# Side-chain changes in a helical minibinder against MacB

How do you cover a surface where greasy side chains sit among charged ones and exposed backbone groups? Burying the hydrophobic parts is favorable, but every polar group that loses its water needs a new partner. That is the problem facing this 64-residue minibinder at its site on MacB, the macrolide export ATP-binding/permease protein from Eubacteriales.

All structures and binding outcomes here are computed rather than measured.

Target sequence: MIKLRNVTKIYEHRELPALKDVSLDVQDGEYISIMGQSGSGKSTLLNIIGTMDYLTSGEYYYNDIAVHEMKGDKLHEFRRKHVGFVFQNYALMKSYTVFENVELPLLAGRYSGRERKKLVNEMLEFTGIRDLADKKVTRISGGEQQRCAIARLMVAGGDLILADEPTGALDHEMGIAIMELLEMLNKRGKTLIVITHDQEIGSRADRMIRLADGQILEEAK

Starting binder: MKELVERLLLEIEQLIIQFIMTAAQSSSPRSERRADSLYKQVKSLVKVLMVAVKMLRAEQAAAQ

Modelled complex:
Amino acid sequence: MIKLRNVTKIYEHRELPALKDVSLDVQDGEYISIMGQSGSGKSTLLNIIGTMDYLTSGEYYYNDIAVHEMKGDKLHEFRRKHVGFVFQNYALMKSYTVFENVELPLLAGRYSGRERKKLVNEMLEFTGIRDLADKKVTRISGGEQQRCAIARLMVAGGDLILADEPTGALDHEMGIAIMELLEMLNKRGKTLIVITHDQEIGSRADRMIRLADGQILEEAK
Amino acid sequence: MKELVERLLLEIEQLIIQFIMTAAQSSSPRSERRADSLYKQVKSLVKVLMVAVKMLRAEQAAAQ
């Protein structure tokens, strides 16, 4: 369970806060979308939740543990255990194969090469790209690249999926297929947070949060 | 040796996160060269990790 309380973020050399007084609860296994225009604070909020950026003031709890107080190795272990990201540009090693990209999180473990191969192949099978394992990612489609990125987060075993415009570079048919894959992971117990400016994508979530000027807009009753 | 293995695991994971965030921020040739450098550092540390794991296992076996 994610609990944000009065979260504010101010970047150096900026007059206005990127986030101002944001409070938000996300239950385990929930599927939410965060909607807003460019510059609304969506990505800042996602990065704070994913511990890639630090809040300036306020509180962040995960399962009643004060994440905003974590530093160093504790914060790193938290991120490793819990957080998986999906990005619009896939964030893949372009000169390397699908297998090598999916294997990456397992290199920070005590796995043998045989154990890594087994785990990677299982996730490539789940995401429907097992046949592509030996291809360089520059030789596959954008939808196949996003499936590769999803397989990579799955081998890491995190319970929180943070997706930043996950369909923004995909045509409509492929974008829907990617959302269906993420939604299947959510139905299997993962918490899914999607940021998007696309109303069709955002409306797929169980709960929609709107941001403007770094603040959550009140819901209409 | 256990502490070394644990330290190496944390360092490797930190580099993996830096790679992912670097790749996510830009698709420029400079960003790709930086990401490639990070990946090569990861692979180098994995070689050290594998040696350290073998040494740790030998220590544990000798303590039996």

Each step tests a variant of the current lead, the best-ranked design so far, beginning with the starting binder.

## Step 1: A23Y

The binder with A23Y is predicted to bind much less avidly than the starting design. In helix 1 of the binder, Ala23 rests against target Ala91 and makes a backbone hydrogen bond to target Asn89. With tyrosine, no reliable binding arrangement emerges, plausibly because a ring cannot fit where the chains approach so closely. Ala23 stays.

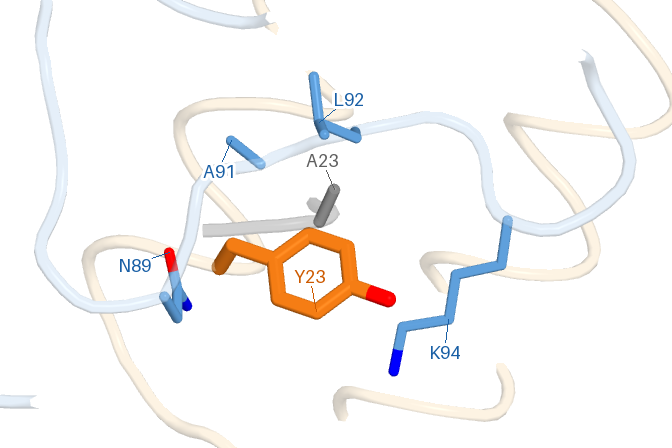
A23Y, with the old side chain in gray, the new one in orange, and target Asn89, Ala91, Leu92 and Lys94 in blue. Here and below, any dashes link polar atoms that lie close in one sampled model; only those that persist from model to model count as bonds in the text.

## Step 2: I16V

Compared with the current lead, the binder carrying I16V shows a predicted loss of affinity. Both side chains reach from helix 1 to target Leu104. Valine is one carbon smaller and probably fills this hydrophobic space less completely, so Ile16 is kept.

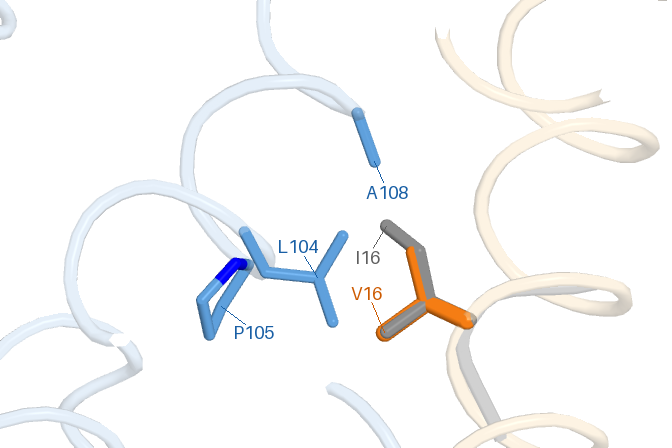
I16V beside target Leu104, Pro105 and Ala108.

## Step 3: L9E

For L9E, the computed verdict is stabilizing for binding. Leu9, in helix 1, lies against target Ala108, Gly109 and Arg110. Glutamate keeps contact with Arg110 and adds a salt bridge to it, which likely suits this charged spot better than hydrocarbon alone. L9E is carried forward.

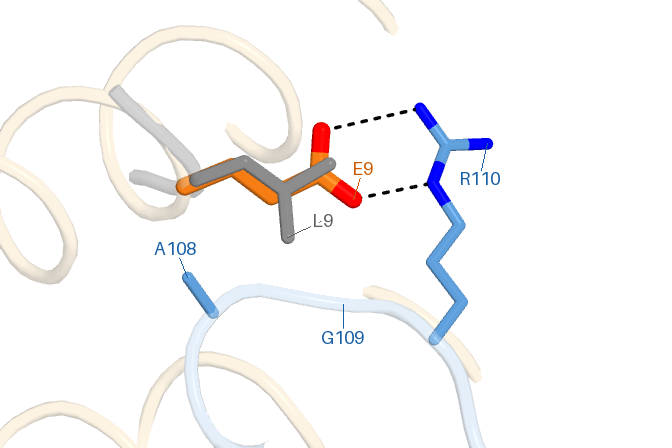
L9E with target Ala108, Gly109 and Arg110.

## Step 4: D36F

The D36F binder is expected to bind less avidly than the current lead. In helix 2, Asp36 hydrogen-bonds to target Tyr96, whereas phenylalanine only leans against it. The nonpolar contact apparently does not repay the lost bond, and Asp36 stays.

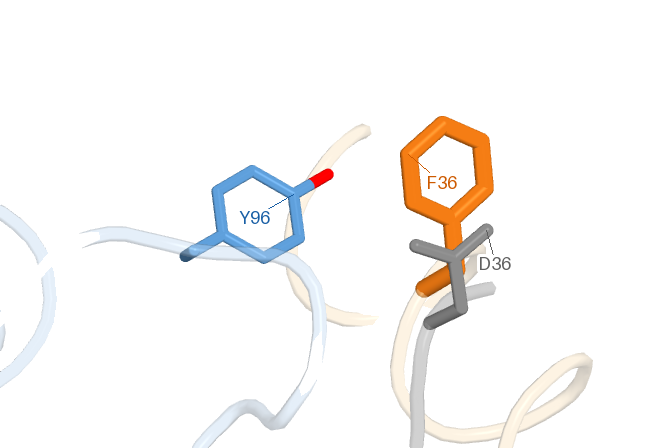
D36F next to target Tyr96.

## Step 5: A23D

Against the current lead, A23D shows a large loss of predicted affinity. Alanine's close fit against target Asn89 and Ala91 gives way to a complex that cannot be modelled with confidence. Aspartate is much smaller than tyrosine, so the position may tolerate neither extra bulk nor a buried charge. The change is dropped.

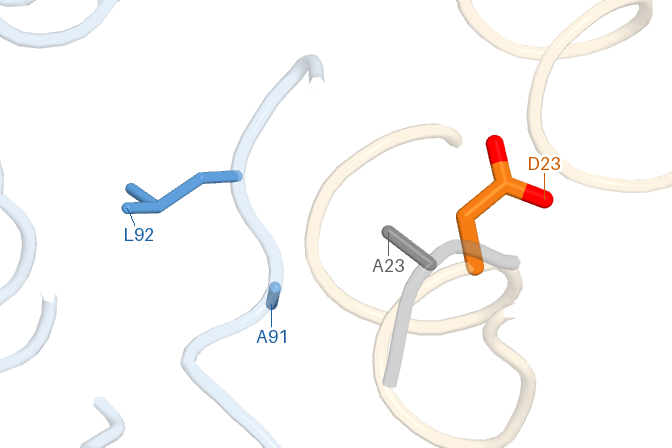
A23D with target Ala91 and Leu92.

## Step 6: A23Y+Q25Y

The prediction for A23Y+Q25Y is strongly destabilizing for binding. In the current lead, Gln25 of helix 1 only grazes target Asn89, while the variant has no dependable docked structure. A23Y was already very costly alone, so all we learn about Q25Y is that it offers no rescue. Neither is kept.

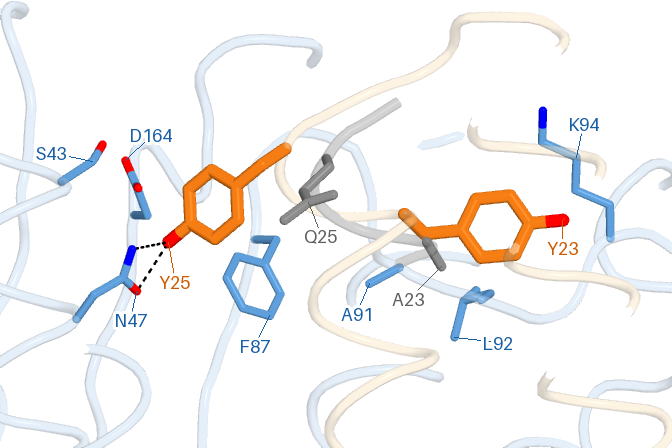
A23Y+Q25Y among target residues including Phe87, Ala91, Leu92 and Lys94.

## Step 7: E13Y

With E13Y, the binder is predicted to bind more avidly than the current lead. Glu13, in helix 1, touches target His76, Arg80 and Ala108 without forming a salt bridge. Tyrosine lies against target Arg79 and Arg80 and hydrogen-bonds to the Arg80 backbone. Aromatic rings pair well with arginine side chains, which may explain the gain.

Nearby, binder Glu9 picks up target Ala108, and binder Gln14 gains a hydrogen bond to target Arg79. E13Y joins the lead.

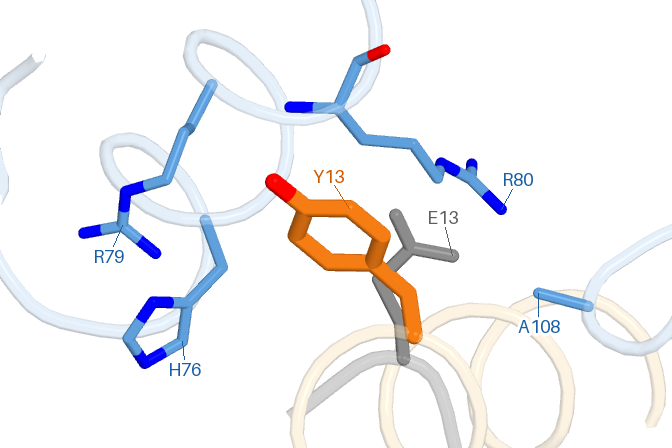
E13Y with target His76, Arg79, Arg80 and Ala108.

## Step 8: L56K

Relative to the current lead, L56K brings a modelled loss of affinity. Leu56, in helix 2, hardly reaches target Arg110, but lysine puts a positive charge near it, and repulsion is a likely cost. Binder Tyr13 also trades its contact with target Arg79 and its bond to the Arg80 backbone for contact with target Ala108. Leu56 stays.

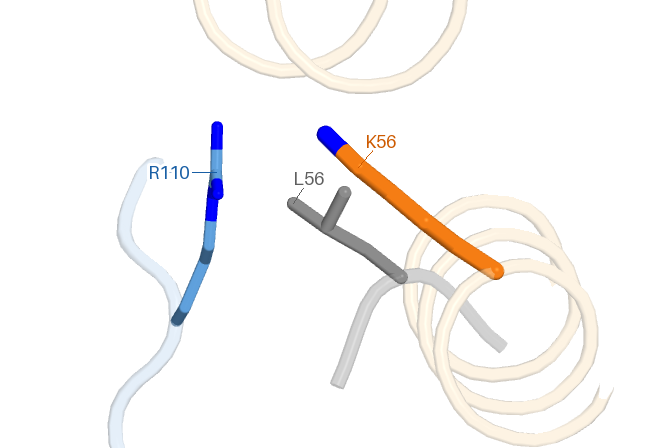
L56K near target Arg110.

## Step 9: L10K+Q14K

L10K+Q14K is computed to destabilize binding. In helix 1, Leu10 spans target Asp73, His76 and Glu77, while Gln14 hydrogen-bonds to target His76 and Arg79. Both lysines form salt bridges with Asp73, and Lys14 still touches His76, but the leucine's broad packing and the glutamine's hydrogen bonds are gone. This pair alone cannot show which loss matters, and the lead is unchanged.

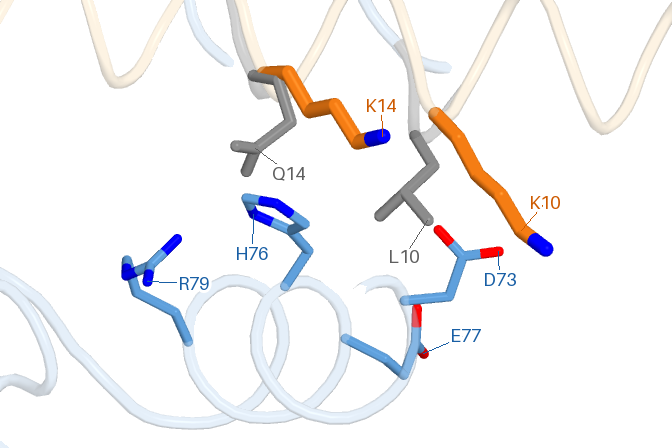
L10K+Q14K with target Asp73, His76, Glu77 and Arg79.

## Step 10: Q14K

The binder with Q14K alone is expected to bind more avidly than the current lead. Lys14 stays against target His76 and exchanges glutamine's hydrogen bonds for a salt bridge with target Asp73. That seems to outweigh two side effects: binder Glu11 now sits near the like-charged Asp73, and binder Tyr13 loses its bond to the backbone of target Arg80.

Q14K is carried forward, and the comparison points to L10K as the liability in the previous pair.

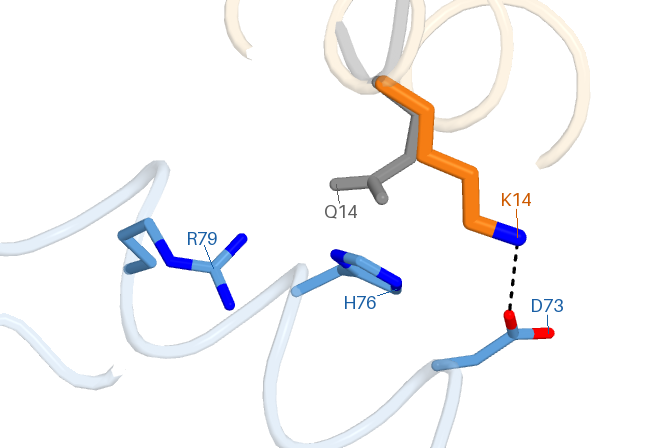
Q14K with target Asp73, His76 and Arg79.

## Step 11: Y13I

Compared with the current lead, Y13I shows a large predicted loss of affinity. Tyrosine covers target His76, Arg79 and Arg80, while isoleucine reaches only Arg80 and Ala108. Binder Leu10 also loses touch with target His76 and Glu77. Hydrophobicity alone appears insufficient here, since a short, branched side chain lacks the ring's reach and flat face. Tyr13 stays.

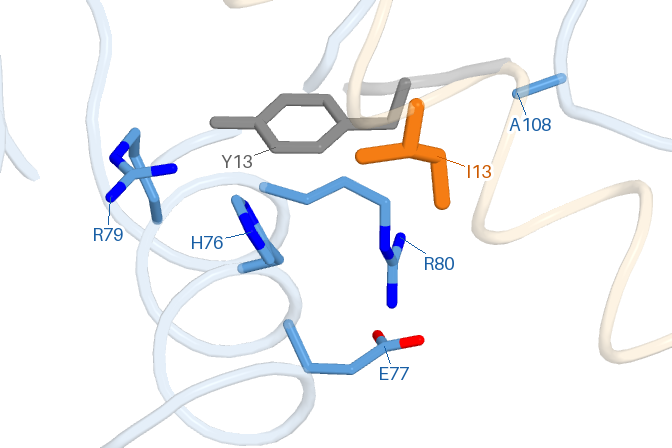
Y13I with target His76, Glu77, Arg79, Arg80 and Ala108.

## Step 12: L10S

The computed verdict on L10S is destabilizing for binding. Leucine's contacts with target Asp73, His76 and Glu77 shrink to a glancing touch on Asp73. Binder Tyr13 regains its bond to the backbone of target Arg80, but that does not compensate. Together with the lysine result, this suggests position 10 needs nonpolar bulk despite its polar neighbors. Leu10 is retained.

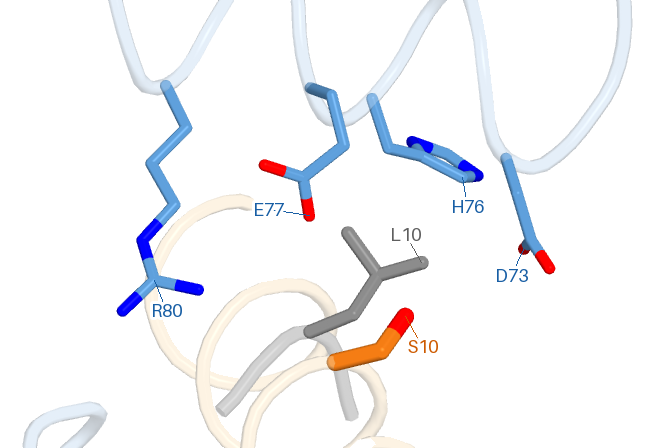
L10S with target Asp73, His76, Glu77 and Arg80.

## Step 13: K43Q

The K43Q binder is predicted to bind about as avidly as the current lead. Lys43, in helix 2, just brushes target Leu107, and glutamine makes no lasting contact, so there seems to be little at stake. The lead keeps Lys43.

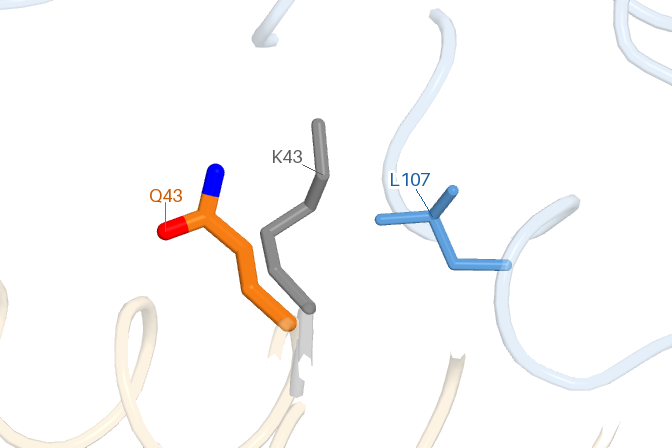
K43Q near target Leu107.

## Step 14: E9R

Against the current lead, E9R shows a computed loss of affinity. The salt bridge from binder Glu9 to target Arg110 becomes a meeting of two positive charges, and binder Val5 and Val53 lose contact with that arginine.

Arg9 does hydrogen-bond to the backbone of target Gly109, and binder Glu6 takes up a salt bridge with Arg110. Still, glutamate outranks both leucine and arginine at position 9, which argues for charge complementarity. Glu9 stays.

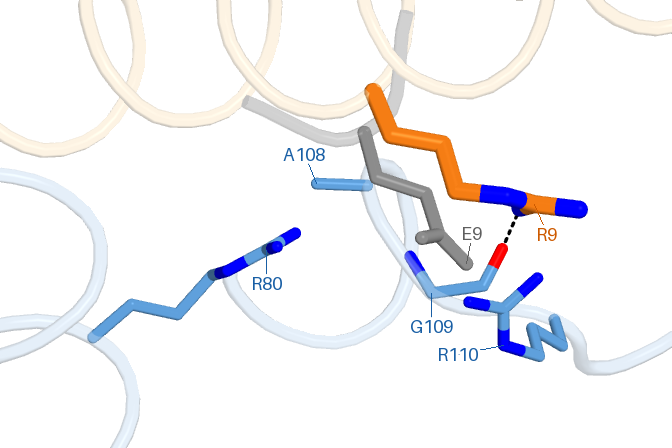
E9R with target Arg80, Ala108, Gly109 and Arg110.

## Step 15: E32S+V46N

E32S+V46N is predicted to stabilize binding. Both changes lie in helix 2. Glu32 rests on target Lys94, whereas serine only skims target Ser95. Asn46 preserves valine's contact with target Leu107 and adds a hydrogen bond to its backbone.

Elsewhere, binder Met21 gains target Phe85 and binder Ala35 gains target Met93 and Tyr96, while binder Phe19 and Tyr39 leave target Leu104. The new hydrogen bond is an appealing explanation, but neither change is tested alone, so neither can take the credit. Both are carried forward.

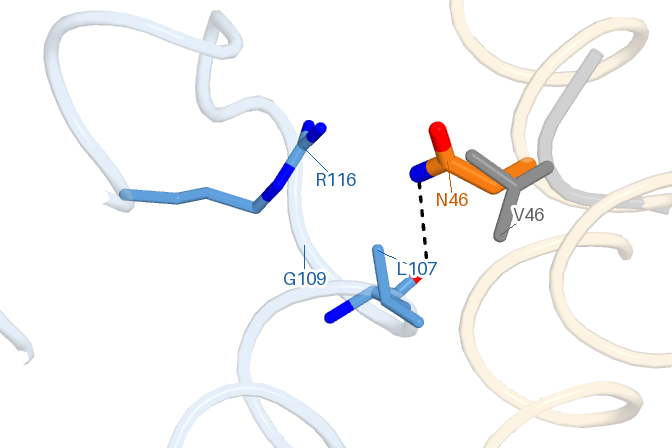
V46N with target Leu107, Gly109 and Arg116.

## Step 16: Y13T+Y39Q

The binder with Y13T+Y39Q is expected to bind far less avidly than the current lead. Thr13 keeps target Arg80 but gives up His76 and Arg79. In helix 2, Gln39 retains target Met93 and Tyr96, adds a hydrogen bond to the latter and loses target Glu100. The result resembles Y13I, making position 13 a reasonable suspect, although the share due to Y39Q is unknown. Both tyrosines stay.

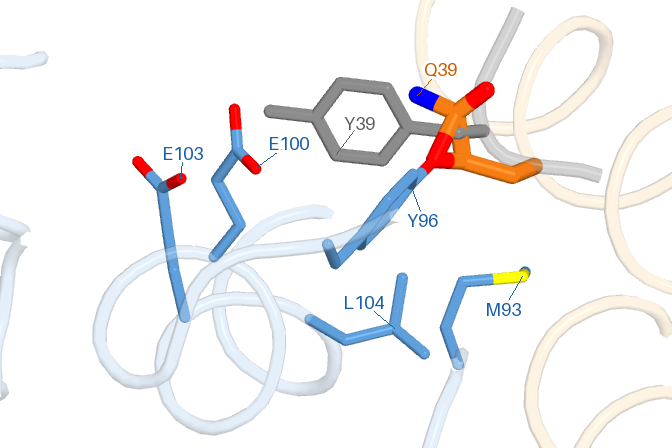
Y39Q with target Met93, Tyr96, Glu100, Glu103 and Leu104.

## Step 17: F19I

Compared with the current lead, F19I shows a predicted gain in affinity. Phe19, in helix 1, contacts target Leu92 and Met93, while isoleucine contacts target Met93 and Leu104.

Binder Tyr39 also returns to Leu104, binder Ile16 reaches target Pro105, and binder Asp36 hydrogen-bonds to target Ser95. Some contacts go, including a salt bridge from binder Glu9 to target Arg80, but the smaller side chain may let both helices settle better on the hydrophobic patch. F19I is kept.

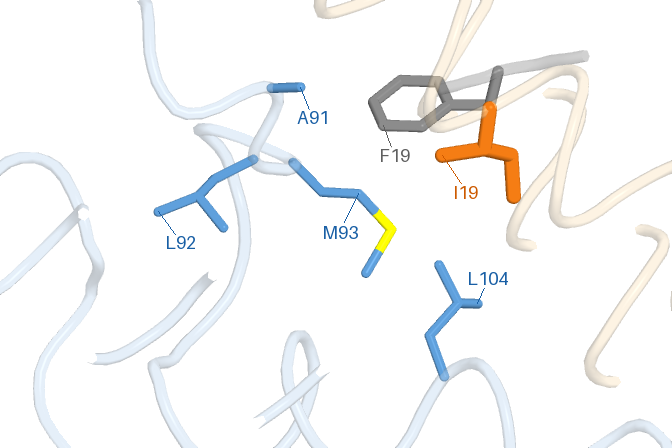
F19I with target Ala91, Leu92, Met93 and Leu104.

## The final design and what MacB wants

The best design overall carries L9E+E13Y+Q14K+F19I+E32S+V46N. It is predicted to bind far better than the starting binder, and its interface is modelled with confidence.

Final binder: MKELVERLELEIYKLIIQIIMTAAQSSSPRSSRRADSLYKQVKSLNKVLMVAVKMLRAEQAAAQ

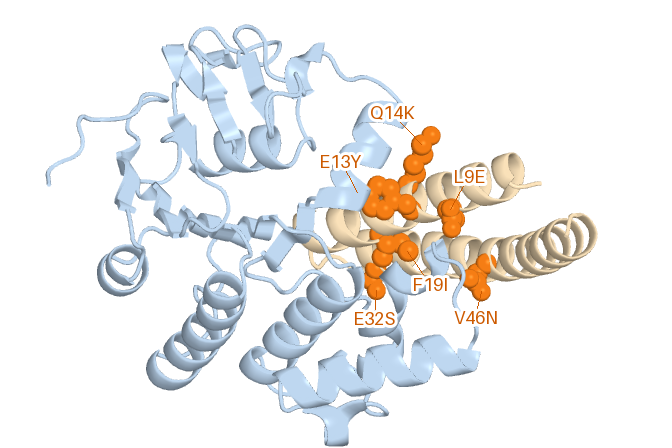
The whole final complex, with the target in pale blue, the binder in pale orange and the side chains that differ from the start as orange spheres.

The predictions favor a closely fitted hydrophobic center, with isoleucine at binder positions 16 and 19 against target Met93, Leu104 and Pro105. Along the target helix from Asp73 to Arg80, they favor leucine at binder position 10 and tyrosine at 13. Complementary charges flank these contacts: binder Glu9 pairs with target Arg110, and binder Lys14 with target Asp73.

On helix 2, the favored design has a hydrogen-bonding aspartate at position 36, plus Ser32 and Asn46, which are supported only as a pair. Binder Tyr39 covers target Met93, Tyr96 and Leu104, though its contribution is not isolated.

Above all, the predictions favor keeping alanine at binder position 23 and the ring at 13. They also argue against trimming Ile16, making position 10 polar, putting phenylalanine at 36, or bringing positive charge near target Arg110 from positions 9 or 56.